The target is a bacterial transposase of the IS66 family, or possibly one domain of it. The site is a mostly helical, largely hydrophobic surface with a few polar side chains, and the binder is a 63-residue miniprotein with three helices.

Target sequence: RTACWFHARHRFVDAYISDHRVRVIILMMNYLFQIERESKIRKHTAKQRRRFRLEYSASIVGKLMKLLKKIKLDSSYGAMVQRAVNYVLDDEKAFKVFLQDGRVEMHNNAVERMFRHLAMGRRNWMHTGSHLGAENIAFMFSLFESCKLNDINFGDYIEDILTRLMEGEQDFMSLIPCNYNSNKKVNVKAA

Starting binder: MELSLVDELFVELLFKMAKKVLNSPDKEELLAKVREIGEKLDESKSDEEIEEKIIEFVKLVFG

The predicted pose of the binder on its target:
């Protein structure tokens, strides 16, 4: 029985409406689908697909599962998020099978056609080089969204934290959006 | 309170940014460009526009 990554992603898209913190999960899943699309464009054999998945997708899947396990233990995430997390973790082994067998599809053909339509307008991050660049894009997207959720102007935020980093700031936890405080800079926006 | 994995990933991103910006040959120019991209991100109305500016930011900072 094959796991359906598209249905998993859809559950997180629904949960995103109520909790924007899950955007990084959606972006990581999008990267996995883009790796599959790139493998198809390159016309990989099953053996080449497996090798390609191990090179590019395995680390993303590992980080994703680790993230989902931490979310499962965090009661601040609501029921929609927890149901989406459990959908994946209850069948974690099945979701990982595609990494070991290049013949296994991440989703059925009908779902693949639907995802193809959803992905048509997106930039192929594989053009920018490595999945390291793609991870940075995904996490920067999530950082921007976290600023929006905390009512932080991103332009002011990013200039301030880069300035602090250039000055040698080492307390990175104080700089993440949920902990961010502009009190080290005189930036009074309270009118 | 426990540090979430999402917070750990943000900390890792900030650490990578610190390494890059400390080695920048023109920090004032980097900050000016980053501020411009950030202002455009705050004005952006679509996910596609936001993604384009995020890619630009990542190229600017991480090269």

All structures and binding effects here are computed, and none has been measured. Each design is compared with the baseline, the best design up to that point. Mutated residues always belong to the binder, and the partners they touch belong to the target.

The first design combines F10→T, L13→I and L31→F. F10 lies against target S142, L143, S146, I176 and P177, L13 against F139, M140 and L143, and L31 against E159 and M166. The set is predicted to be deleterious. The binder shifts, T10 keeps only I176, and I13 touches N136 and M140. Although F31 adds L162, lost hydrophobic burial around target L143 probably outweighs it.

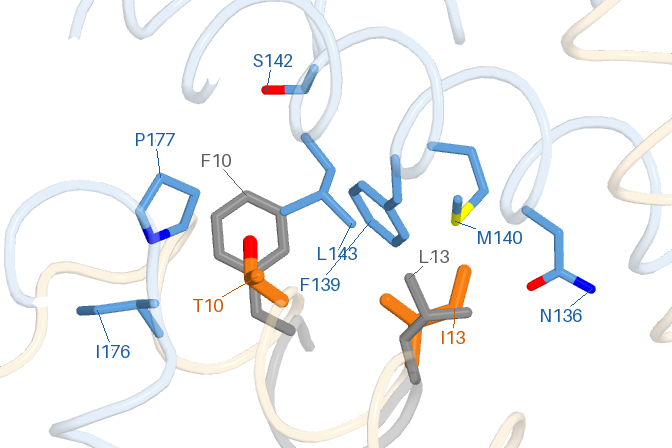
F10→T and L13→I near target F139, L143 and I176, with old side chains gray, new ones orange and target residues blue. Throughout, dashed lines are the polar contacts of just the one model drawn; the text follows the consensus of the predictions, so the two can differ.

Next come M1→S, K16→R and F62→L. M1 has no lasting partner, K16 in helix 1 hydrogen-bonds to target N136, and F62 in helix 3 rests on that same residue. This design comes out ahead in the prediction and becomes the baseline. S1 stays free, R16 keeps the hydrogen bond and adds a salt bridge to E135, and L62 also reaches M140. Arginine's broad charged tip may suit this polar patch, though its contribution is not isolated.

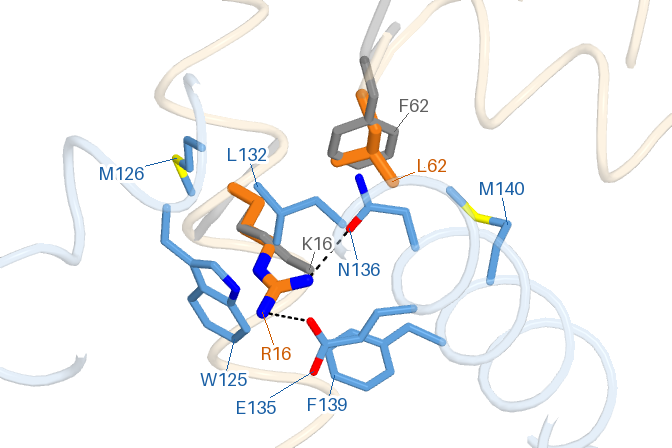
K16→R and F62→L near target E135, N136 and M140.

E8→T, I54→V and L62→K alter an unengaged glutamate and two hydrophobic residues of helix 3. I54 sits among target M140, F141, F144 and F154, and L62 meets N136 and M140. The modelled interface deteriorates sharply, and the binder can no longer be placed reliably. With no contacts to read, one can only suspect the smaller side chain in an aromatic cluster or the charge beside M140.

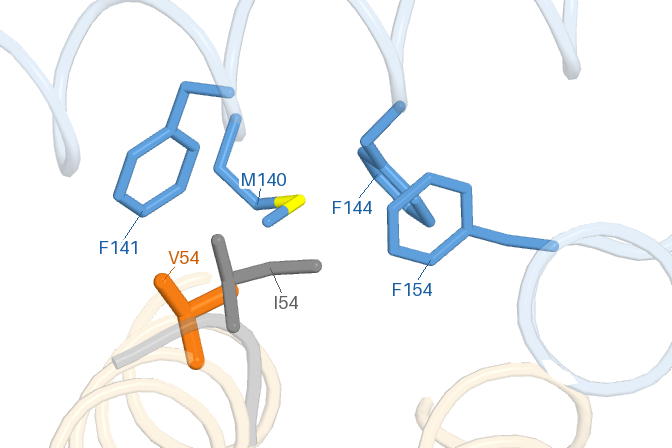
I54→V, overlaid on the earlier pose, with target M140, F141, F144 and F154.

Another design carries L9→Y, L22→F and V58→I. L9 touches target L27 and F139, L22 grazes L165 and M166, and V58 contacts N136, I137 and M140. It falls far behind in the prediction. The binder adopts a different pose, with Y9 against R11, E135 and F139, F22 against L162, T163 and M166, and I58 retaining valine's partners. All the replacements are larger, so the original arrangement may lack room for them together.

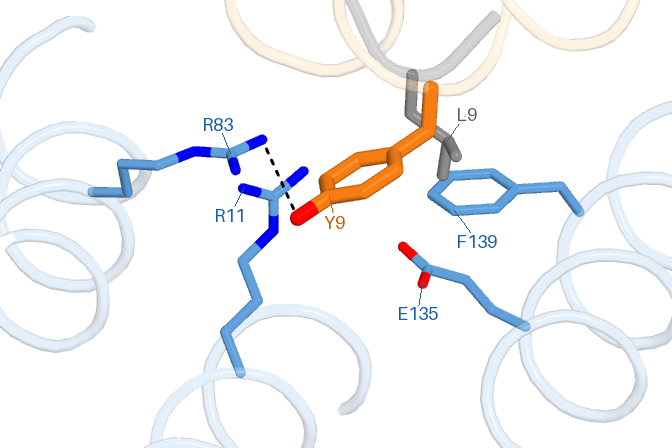
L9→Y with target R11, R83, E135 and F139.

L9→Y is then paired with R16→L and L62→H, changing the residues that meet target L27 and F139, E135 and N136, and N136 and M140, respectively. The predicted effect is deleterious. Y9 hydrogen-bonds to E135 but leaves F139, L16 has no stable partner, and H62 keeps only N136. Leucine can form neither of arginine's polar bonds, a likely part of the cost.

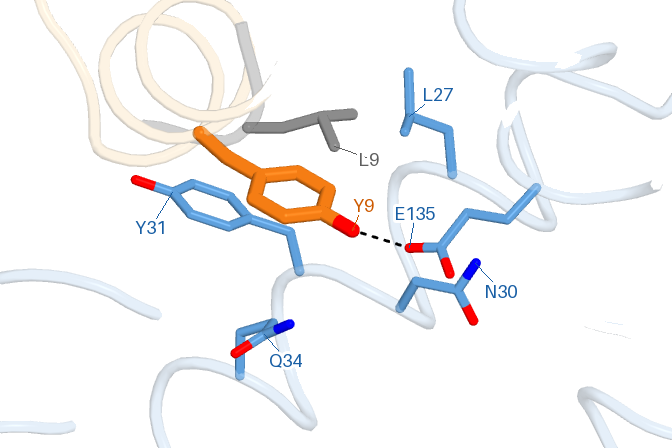
L9→Y with target L27, Y31 and E135.

L14→F and V58→A act on different helices: L14 touches target F172 and L175, while V58 touches N136, I137 and M140. Together they are predicted to be neutral, and the baseline stays. F14 additionally reaches L143, I161 and I176, whereas A58 loses N136. A better-filled hollow on one side may be offset by thinner packing on the other.

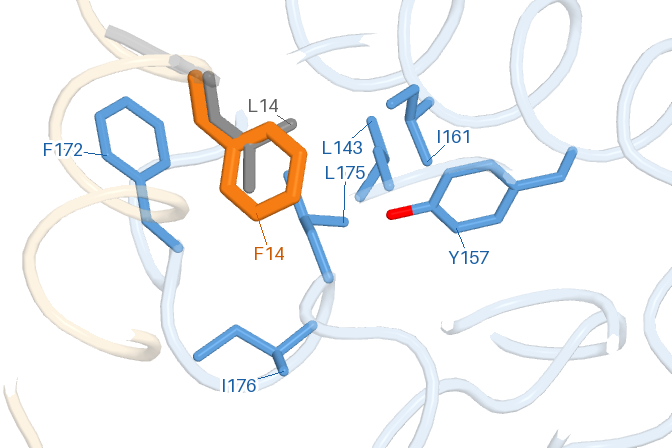
L14→F among target L143, I161, F172, L175 and I176.

In the design with L5→M, F10→L and A18→N, the original L5 has no regular partner, F10 spans the patch from target S142 to P177, and A18 touches L165. The prediction is essentially unchanged, so none is kept. M5 remains unengaged, L10 holds just S142 and L143, and N18 adds F172. Position 10 apparently tolerates a smaller hydrophobic residue that still covers L143, at least in this company.

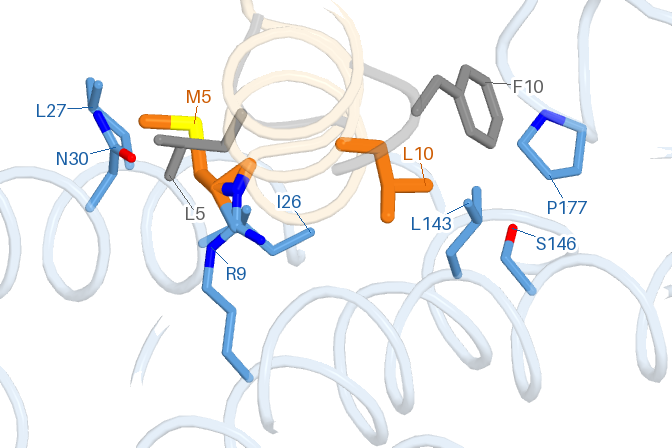
F10→L and L5→M with target residues including L27, L143, S146 and P177.

V21→L and K27→M both change neighbors of target M166, and V21 also touches L162. Here the modelled interface deteriorates. The new side chains keep the same partners, but the binder shifts, separating D7 from target I176 and F10 from S142 and S146. Extra bulk at 21 may displace the far end of helix 1.

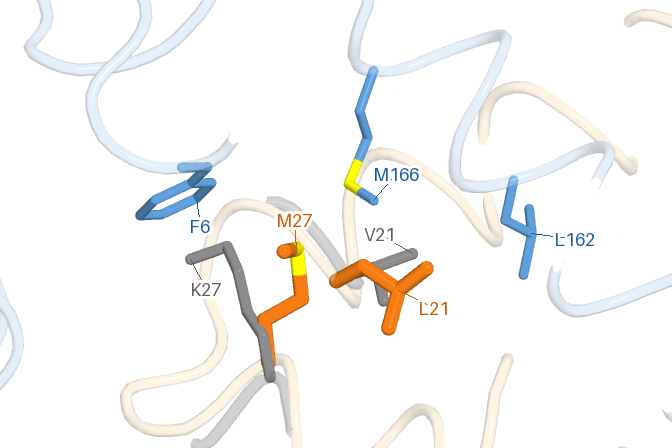
V21→L and K27→M beside target L162 and M166.

R16→K and A18→S replace the arginine bonded to target E135 and N136 and the alanine against L165. The pair is predicted to be neutral and is not retained. K16 keeps the hydrogen bond without the salt bridge, and S18 touches both L165 and F172. The salt bridge thus seems dispensable here, unless other changes compensate.

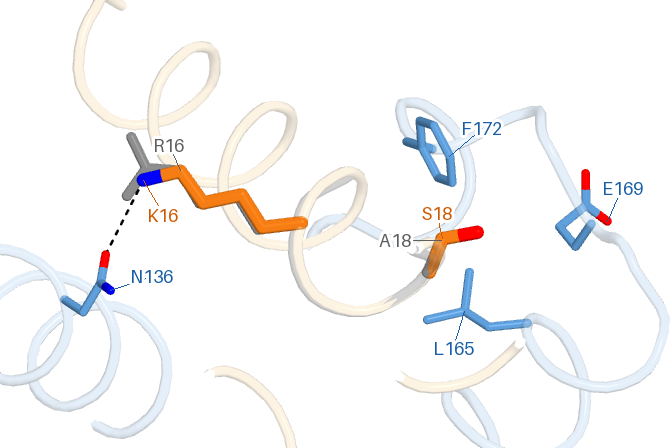
R16→K and A18→S with target N136, L165 and F172.

D7→E, F10→Y and F15→Y all lie in helix 1, where D7 meets target I176, F10 occupies the patch around L143, and F15 touches F172. The combination is predicted to be strongly deleterious. Yet E7 adds M173, Y10 adds M114 and hydrogen bonds to S142, and Y15 keeps F172. These contacts do not explain the result, though burying a hydroxyl can cost more in lost hydration than its new bonds repay.

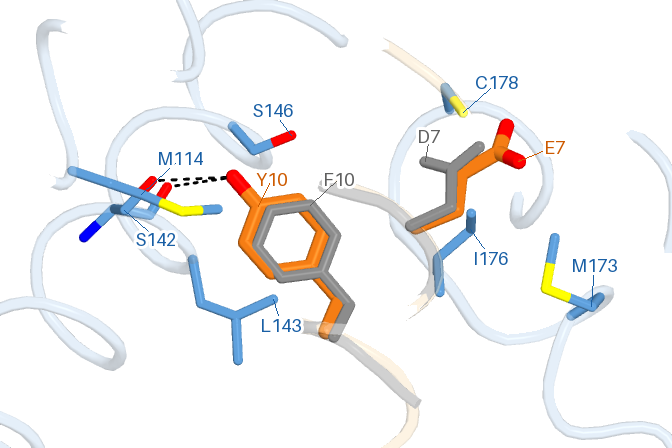
F10→Y and D7→E with target M114, S142, L143, M173 and I176.

L3→P changes a residue of the N-terminal loop touching target M173, and F15→S changes one touching F172. The modelled interface improves, making this the new baseline. Both replacements keep their partners, while binder M17 and V21 gain target L165. Proline may steady the loop, or the smaller serine may let helix 1 settle, but the two effects cannot be separated.

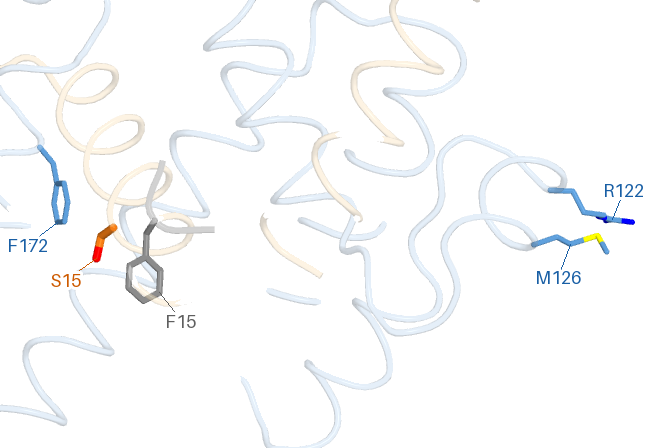
F15→S with target R122, M126 and F172.

R16→K, K59→E and L62→F follow. R16 bonds to target E135 and N136, K59 brushes L132, and L62 contacts N136. This design comes out behind in the prediction. K16 again lacks the salt bridge, E59 only skims T128, and F62 still touches N136. Since lysine at 16 was tolerated earlier, the charge reversal at 59 or the ring at 62 may share responsibility.

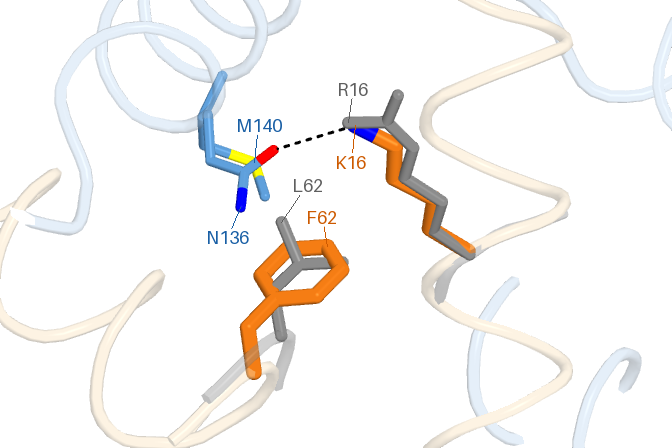
R16→K and L62→F near target N136 and M140.

L9→I, L14→F and L31→M exchange three leucines, which touch target F139, F172 and L175, and L162 and M166, respectively. The set is predicted to be beneficial and is carried forward. I9 adds M114, F14 again extends to L143, I161 and I176, and M31 adds E159. Fuller nonpolar packing is the likely reason. This fits the idea that V58→A masked a gain from F14 earlier, without proving it.

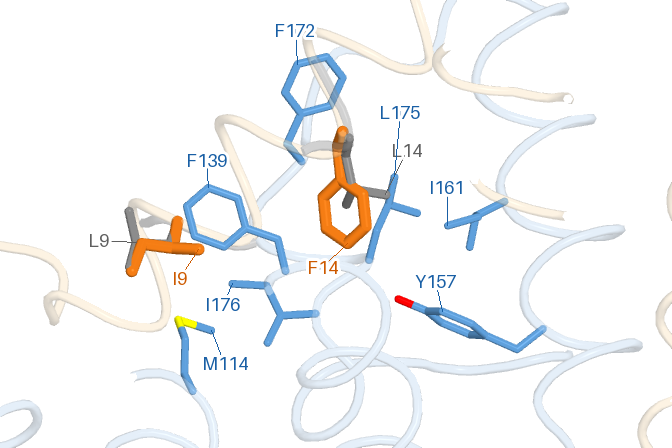
L14→F and L9→I with target M114, F139, I161, F172 and L175.

S4→G, V6→P and D7→Y cluster where helix 1 begins. S4 has no consistent partner, V6 touches target A110 and V111, and D7 touches M173 and I176. The modelled interface deteriorates. G4 stays unengaged and Y7 adds F172, but P6 merely brushes F139, and binder F10 slides off target S142, S146 and P177. Glycine and proline may disturb the start of the helix, or tyrosine may push it aside.

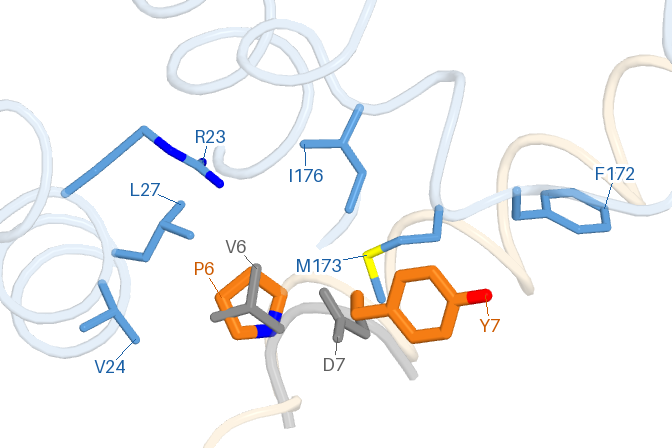
D7→Y and V6→P with target residues including L27, F172, M173 and I176.

E2→L, G38→A and V58→A involve a loop residue without a partner, a helix 2 glycine grazing target G155, and the valine against N136, I137 and M140. The prediction puts this design behind the baseline. L2 finds no partner, A38 presses against G155, and A58 again loses N136. Binder F10 also loses target S146 and P177. Reduced packing at 58 would fit both designs with alanine there, although crowding at 38 could contribute.

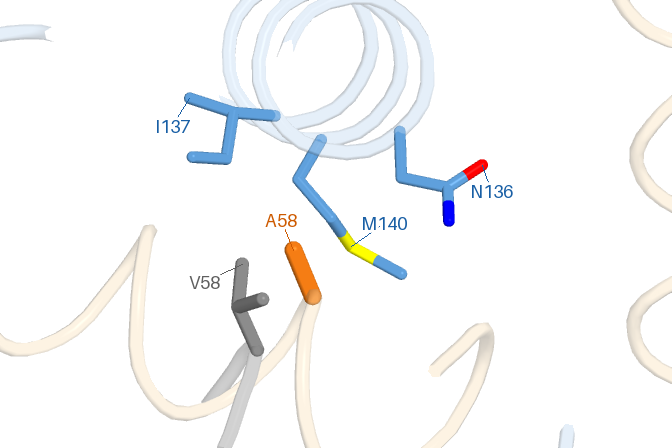
V58→A with target N136, I137 and M140.

The best design overall is the one that introduced L9→I, L14→F and L31→M, and it inherits M1→S, L3→P, F15→S, K16→R and F62→L. It comes out far ahead of the starting binder in the prediction, with a confidently modelled interface.

Final binder: SEPSLVDEIFVELFSRMAKKVLNSPDKEELMAKVREIGEKLDESKSDEEIEEKIIEFVKLVLG

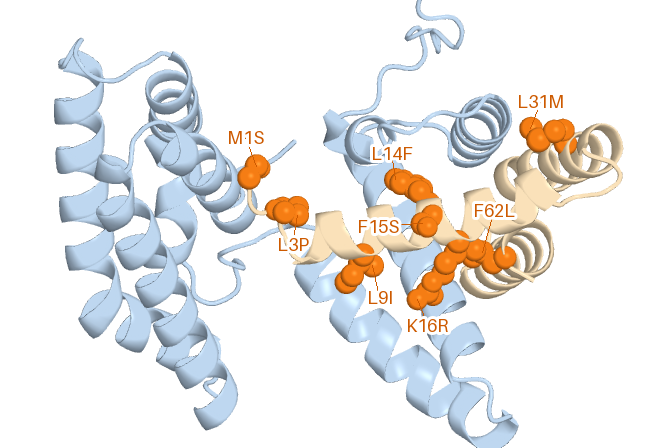
The final complex, with the target pale blue, the binder pale orange and side chains that differ from the start as orange spheres.

The predictions favor a binder whose helix 1 lays hydrophobic side chains across target F139, L143, I161, F172 and I176. That means isoleucine at binder position 9, leucine at 13 and phenylalanine at 10 and 14, with leucine apparently tolerated at 10. Compact V21 and flexible M31 cover target L162 and M166, while I54 and V58 in helix 3 cover the surface from I137 to F154. Position 15 needs no aromatic ring.

At the polar spots, the favored design has a basic residue at 16, with arginine reaching both target E135 and N136. It also retains R35 opposite target E159 and D42 opposite N153, though neither was varied.

Designs fare worse in the predictions when they include threonine or tyrosine at 10, tyrosine at 9, leucine at 16, larger residues at 21 or 22, valine at 54, polar residues at 62, or proline at 6. Each of these came with other mutations, so they are cautions rather than proven causes. Above all, the predictions favor close nonpolar fit, and added contacts or hydrogen bonds alone do not guarantee a gain.